Side-chain swaps in an antibody Fv designed against a PqqD family protein

The binder, an antibody Fv, covers a surface of a PqqD family protein formed by two helical stretches and the loop between them. The surface mixes acidic side chains, exposed loop backbone and nonpolar helical residues. All structures and binding effects described here are computed, and none is measured.

Target sequence: MSLKVSRNPAVDLAPMKNESVLFQPETNKFCLLNATAAFLWNQLERPCTVTELAQKLCDHFDGVSLTEAIRDVEQTVNELLSTKCLTSSQI

Starting design: VH: QVQLVQSGAEVKKPGSSVKVSCKASGDVDKYLTISWVRQAPGQGLEWMGGILINYDLKNYAPKFQDTVTITADKSTNTVYMEMRSLRSEDTAVYYCASVEDTPTGNTVLGPWGQGTLVTVSS VL: QSALTQPASVSGSPGQSITISCTGTSSDVENLKYISWYQQHPGKAPKLMIFDVTKRPSGVSNRFSGSKSGNTASLTISGLQVEDEADYYCSSYIKKKKVHVFGGGTKLTVL

Binder residues carry H: for the heavy chain or L: for the light chain, and target residues have no prefix. Numbering is sequential along each chain and follows no antibody scheme. Each variant is made from, and compared with, the best design so far, called the reference.

In the starting design, H:Y31 and H:Y55 both lie against I70 and hydrogen-bond to E74, which also forms a salt bridge with H:K30. H:L57 rests on Q55 and L66, and H:D101 hydrogen-bonds to S65 and T67. On the light chain, L:K33 pairs with D62 and L:K98 with D59, while L:K95 bonds to the backbone of the target loop.

The H:L52->I/H:N54->I/L:V99->I variant is assessed first and is predicted to bind more strongly than the starting design. In CDR-H2, H:L52 only grazes I70, whereas H:I52 sits against L66. Positions H:54 and L:99 make no lasting target contact before or after. Elsewhere, H:Y31 gains packing with E74 and H:Y55 with V50, while H:D101 loses its bond to T67. The branching of isoleucine may suit the nonpolar patch better, but no single swap can be credited. This variant becomes the reference.

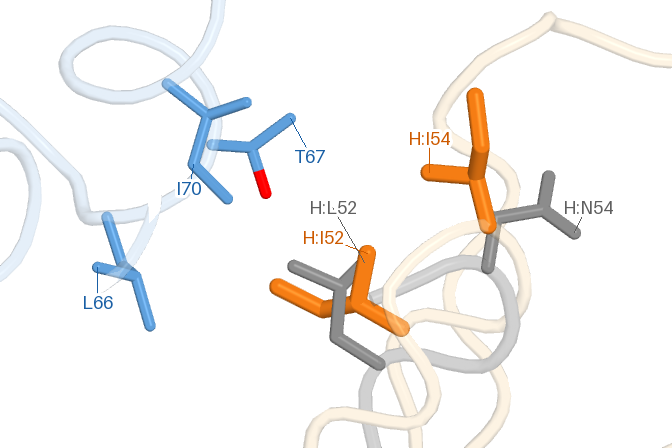
H:L52->I and H:N54->I are shown with L66, T67 and I70, with old side chains in gray, new ones in orange and target residues in blue. Dashes in these pictures mark polar contacts in a single prediction; the text counts only contacts that most of the models share.

With H:D29->I in place, the binder is expected to bind far worse. H:D29, in CDR-H1, makes only marginal contact with R71, and the variant has no reliable modelled pose. An acidic group may suit the neighbourhood of this arginine or help shape the loop carrying H:K30 and H:Y31, but so light a contact does not explain the size of the loss. The aspartate stays.

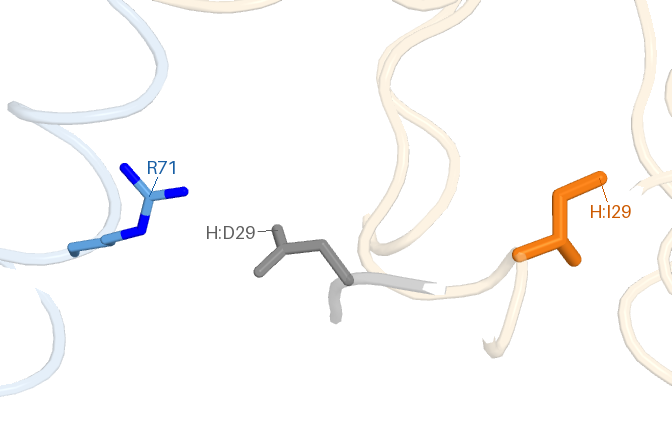
H:D29->I is shown with R71, with the variant superposed on the earlier design's pose.

Consider L:Y34->R, which improves predicted binding. The tyrosine, in CDR-L1, just reaches D62. The arginine forms a salt bridge with that residue and hydrogen-bonds to its backbone, so a long, positively charged donor appears to suit this acidic loop. H:I52 also gains packing against I70, and H:G105 gains a main-chain hydrogen bond with the backbone of G63. The swap is carried forward in the new reference.

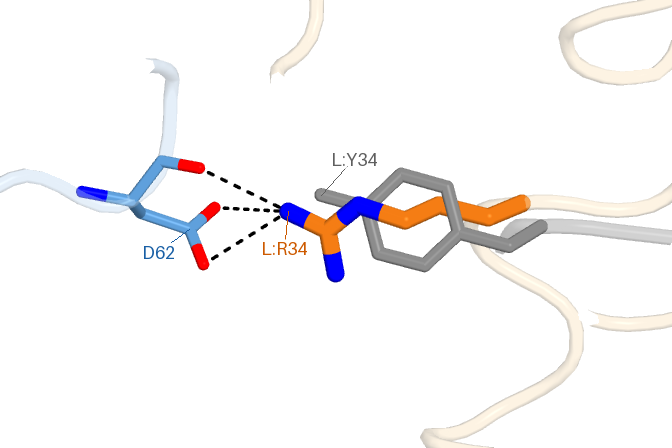
L:Y34->R is shown with D62.

On evaluation, H:Y31->F/H:Y55->G/H:L57->F is computed to bind far more weakly than the reference. There, H:Y31 lies against I70, R71 and E74, H:Y55 covers V50, T51, I70 and E74, and H:L57 only skims Q55, L66 and I70. The variant cannot be placed with confidence. It lacks both tyrosine hydroxyls that can bond to E74, as well as the whole ring at H:55. These are likely causes, although the swaps cannot be separated, and none is kept.

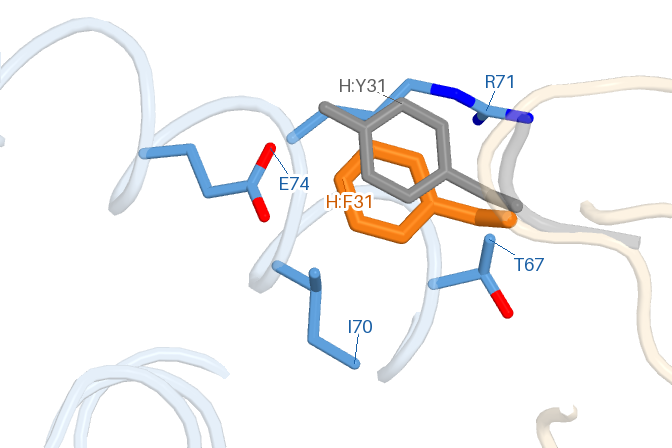
H:Y31->F is shown with T67, I70, R71 and E74, with the variant overlaid on the earlier design's pose.

Assessed for binding to the target, the H:L57->P variant is predicted to be far weaker than the reference. The leucine's contacts with Q55, L66 and I70 are slight, yet proline leaves no dependable pose. Proline restricts the backbone and has no amide hydrogen, so a distorted CDR-H2 is a more plausible cause than the lost contacts. The reference is unchanged.

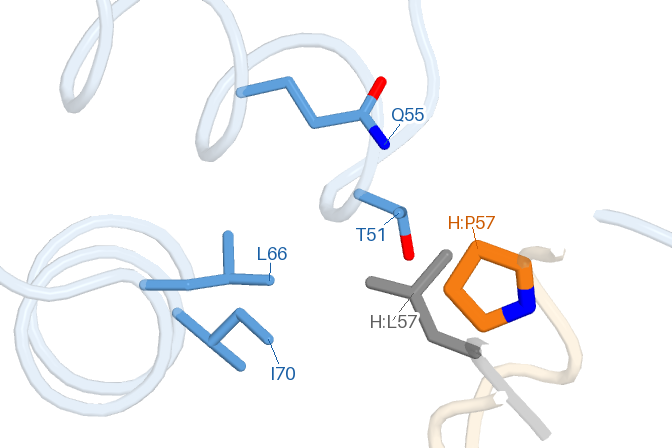
H:L57->P is shown with T51, Q55, L66 and I70.

With H:T102->D/H:G105->K/L:R34->Y in place, modelled binding is far worse. In the reference, H:T102 brushes E68, H:G105 bonds to the G63 backbone and L:R34 holds D62. The variant has no trustworthy pose. Restoring tyrosine gives up the arginine's salt bridge, but earlier designs dock with that tyrosine, so the CDR-H3 swaps probably contribute. Aspartate may repel E68, and lysine may crowd the glycine's site. All three swaps are dropped.

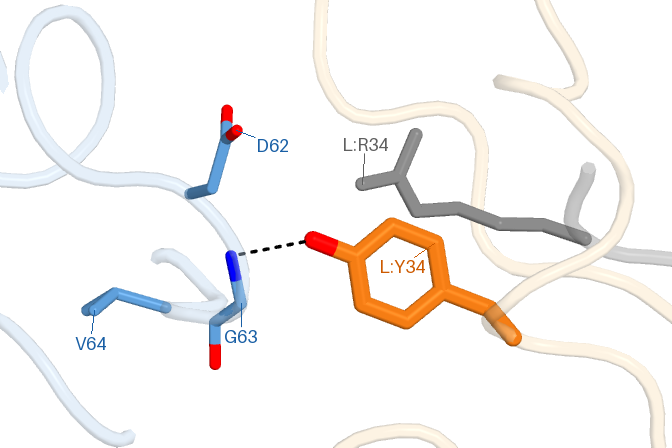
L:R34->Y is shown with D62, G63 and V64.

Consider H:Y55->V, which worsens predicted binding. Valine keeps the contact with I70 but loses the tyrosine's packing against V50, T51 and E74, along with its hydrogen bond to E74. A new bond from H:T33 to T67 apparently does not compensate. A short, nonpolar side chain seems unable to span both helices, and the tyrosine is retained.

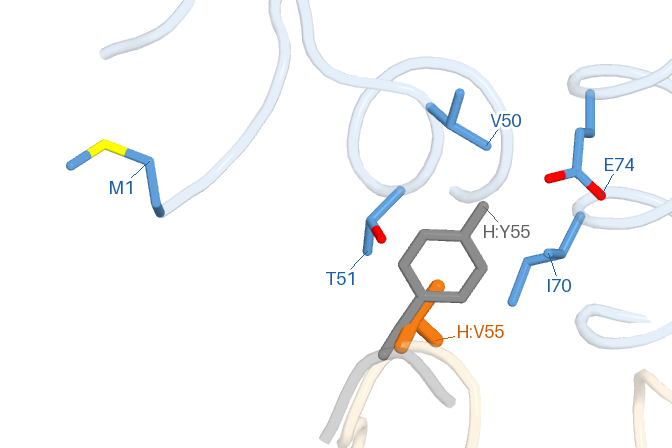
H:Y55->V is shown with M1, V50, T51, I70 and E74.

Evaluation of H:Y31->L/H:P103->V/H:N106->H predicts far weaker binding than the reference. H:L31 rests on T67, I70 and R71 but loses the tyrosine's packing and hydrogen bond with E74. In CDR-H3, the faint contact of H:103 moves from G63 to E68, and H:106 loses its light touch on S65. Also lost are the packing of H:I52 against I70, the bond from H:G105 to G63 and the salt bridge from L:K33 to D62. The damage extends across the interface and cannot be assigned to one swap. The reference stands.

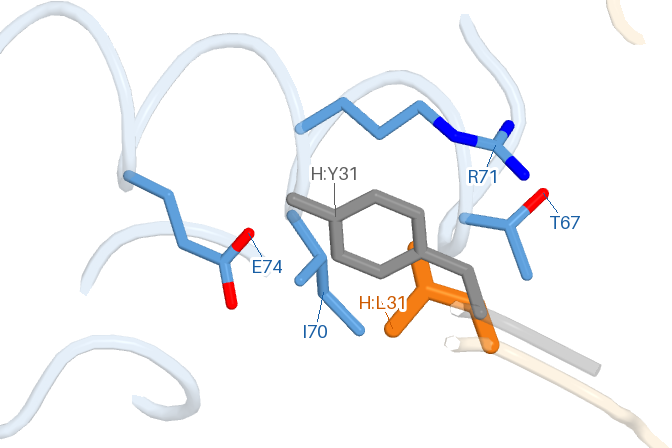
H:Y31->L is shown with T67, I70, R71 and E74.

When the H:Y55->L variant is assessed, its computed binding is far weaker than that of the reference. Like valine, leucine retains only I70 among the tyrosine's partners, and here H:I52 also loses its packing against I70. Together, these variants suggest that nonpolar bulk cannot replace the ring and hydroxyl, although the contacts do not fully explain why leucine fares worse. The swap is not kept.

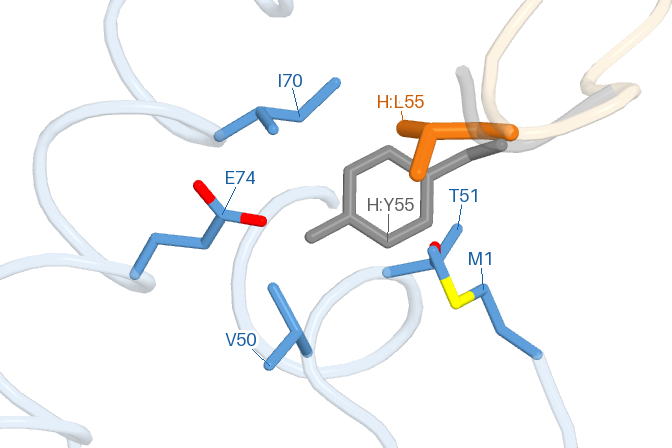
H:Y55->L is shown with M1, V50, T51, I70 and E74.

With H:D101->K in place, the binder is predicted to bind far worse. In the reference, this CDR-H3 aspartate hydrogen-bonds to S65, lies against S65 and E68, and forms a salt bridge with R71. The lysine variant gives no reliable pose. A longer, positive side chain would forfeit the salt bridge and may repel R71. The aspartate remains.

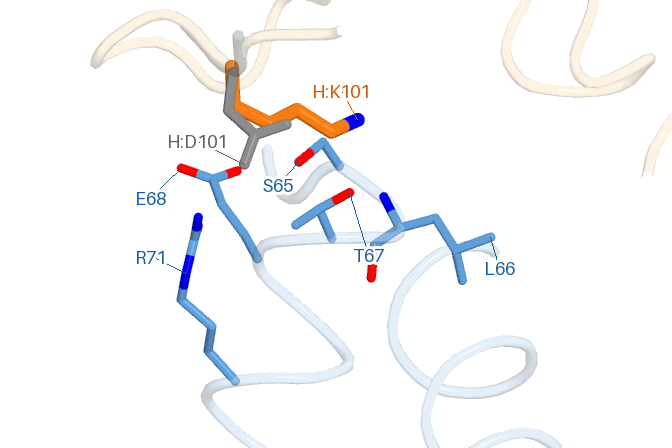
H:D101->K is shown with S65, L66, T67, E68 and R71, with the variant superposed on the earlier design's pose.

Consider H:D101->E, which is expected to worsen binding. Glutamate preserves the S65 hydrogen bond and the R71 salt bridge, rests on T67 and E68, and bonds to the E68 backbone. However, it no longer lies against S65, and its negative charge sits close to that of E68. The site therefore appears sensitive to length as well as charge, and the reference keeps aspartate.

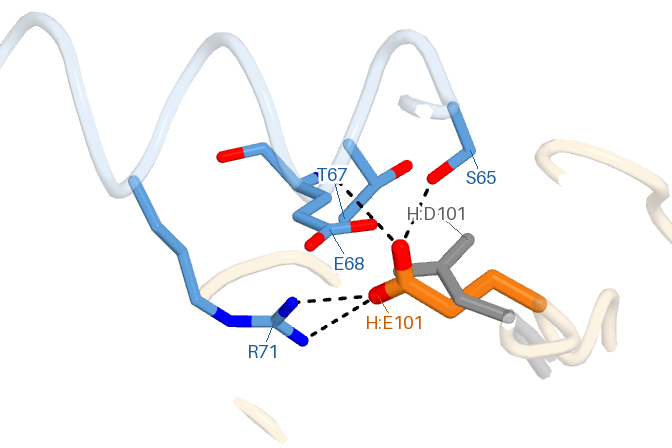
H:D101->E is shown with S65, T67, E68 and R71.

On evaluation, H:G105->H is modelled to bind more weakly than the reference. Glycine bonds to G63 main chain to main chain. Histidine still bonds to the G63 backbone, lies against G63, V64 and E68, and adds a hydrogen bond to E68. Meanwhile, L:R34 loses its bond to the D62 backbone, and the acidic L:E30 comes close to D62. The added bulk may disturb the light chain's fit by more than the new contacts repay. Glycine is retained.

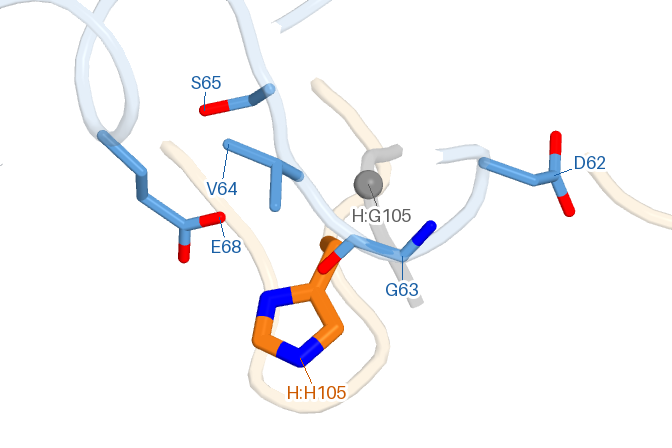
H:G105->H is shown with D62, G63, V64, S65 and E68.

Assessed against the reference, H:Y31->P/H:D101->N/H:T104->S is predicted to bind far less strongly. No pose can be assigned with confidence. The swaps remove the tyrosine that engages I70, R71 and E74, neutralize the charge paired with R71, and trim a threonine that only grazes D62 and G63. The first two are the likelier causes, though neither is isolated. The variant is set aside.

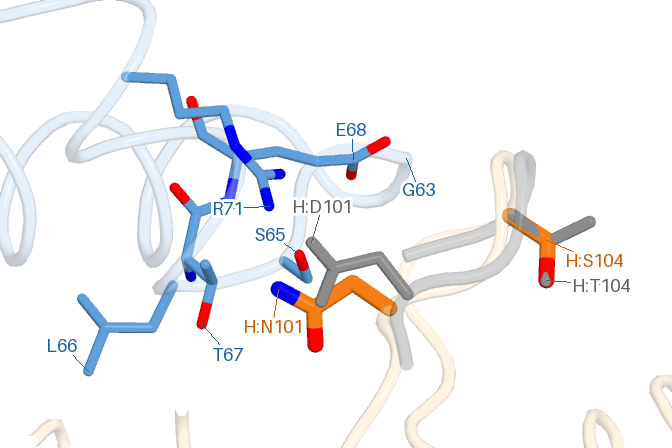
H:D101->N and H:T104->S are shown with G63, S65, L66, T67, E68 and R71, with the variant overlaid on the earlier design's pose.

With H:P103->G in place, the binder is expected to bind better. Proline makes a glancing contact with G63, and glycine is similarly peripheral to G63 and E68, so the contacts do not explain the gain. Glycine allows backbone angles that proline forbids, which may let CDR-H3 settle with less strain. This variant becomes the reference.

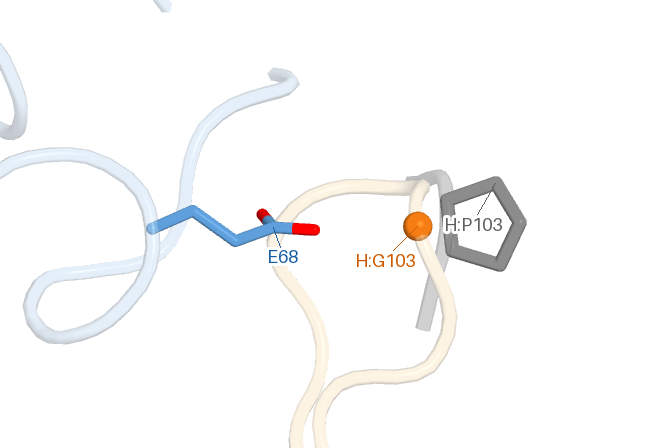
H:P103->G is shown with E68.

Consider L:K95->H, which leaves predicted binding about the same. The lysine, in CDR-L3, hydrogen-bonds to the backbone of C58, F61, D62 and V64. Histidine keeps the bonds to D62 and V64 and lies against C58 and D62, so the new packing may offset the lost bonds. The reference keeps lysine.

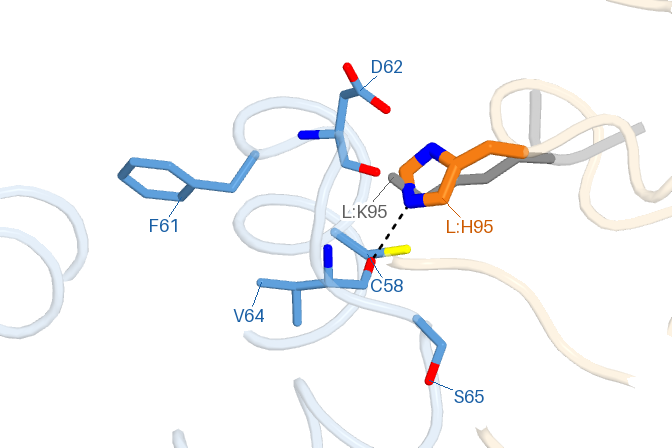
L:K95->H is shown with C58, F61, D62, V64 and S65.

On evaluation, H:T104->N is computed to bind about as strongly as the reference. Both small polar side chains only skim D62 and G63, which fits a position that contributes little directly. H:L57 gains packing against T51 without evident benefit, and the swap is not carried forward.

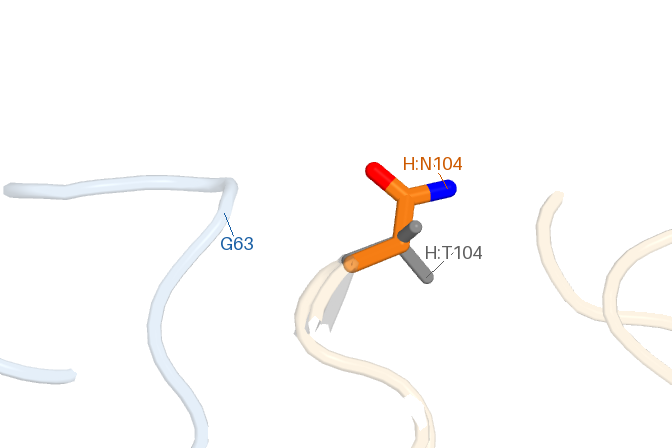
H:T104->N is shown with G63.

The best design overall carries H:L52->I/H:N54->I/H:P103->G/L:Y34->R/L:V99->I. It is predicted to bind far better than the starting design, and its interface is modelled with confidence.

Final design: VH: QVQLVQSGAEVKKPGSSVKVSCKASGDVDKYLTISWVRQAPGQGLEWMGGIIIIYDLKNYAPKFQDTVTITADKSTNTVYMEMRSLRSEDTAVYYCASVEDTGTGNTVLGPWGQGTLVTVSS VL: QSALTQPASVSGSPGQSITISCTGTSSDVENLKRISWYQQHPGKAPKLMIFDVTKRPSGVSNRFSGSKSGNTASLTISGLQVEDEADYYCSSYIKKKKIHVFGGGTKLTVL

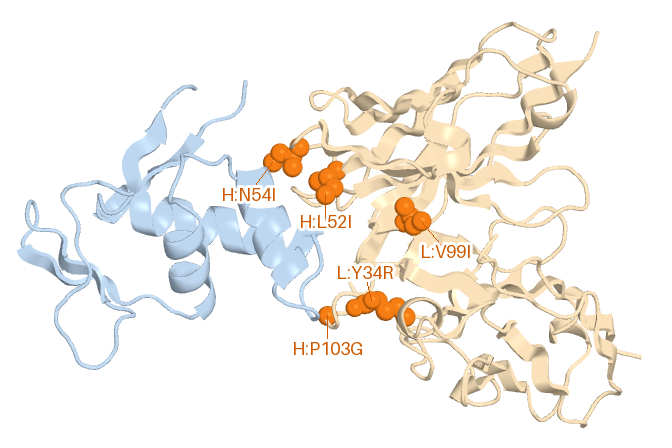
The whole final complex is shown with the target in pale blue, the binder in pale orange and the side chains that differ from the start as orange spheres.

The predictions favor a binder that meets the target's acidic loop region with positive charge and hydrogen-bond donors. L:K33 and L:R34 pair with D62, L:K98 pairs with D59, and either lysine or histidine at L:95 engages the backbone. On the helices, they favor tyrosines at H:31 and H:55, which cover I70 and bond to E74 beside H:K30, with nonpolar H:I52 and H:L57 against L66. In CDR-H3, they favor a short acidic side chain at H:101, where the S65 bond persists in the final model although the R71 salt bridge does not, and glycines at H:103 and H:105. They disfavor aliphatic replacements for H:Y55, proline at H:57, isoleucine in place of H:D29, a longer or positive side chain at H:101, and added bulk at H:105.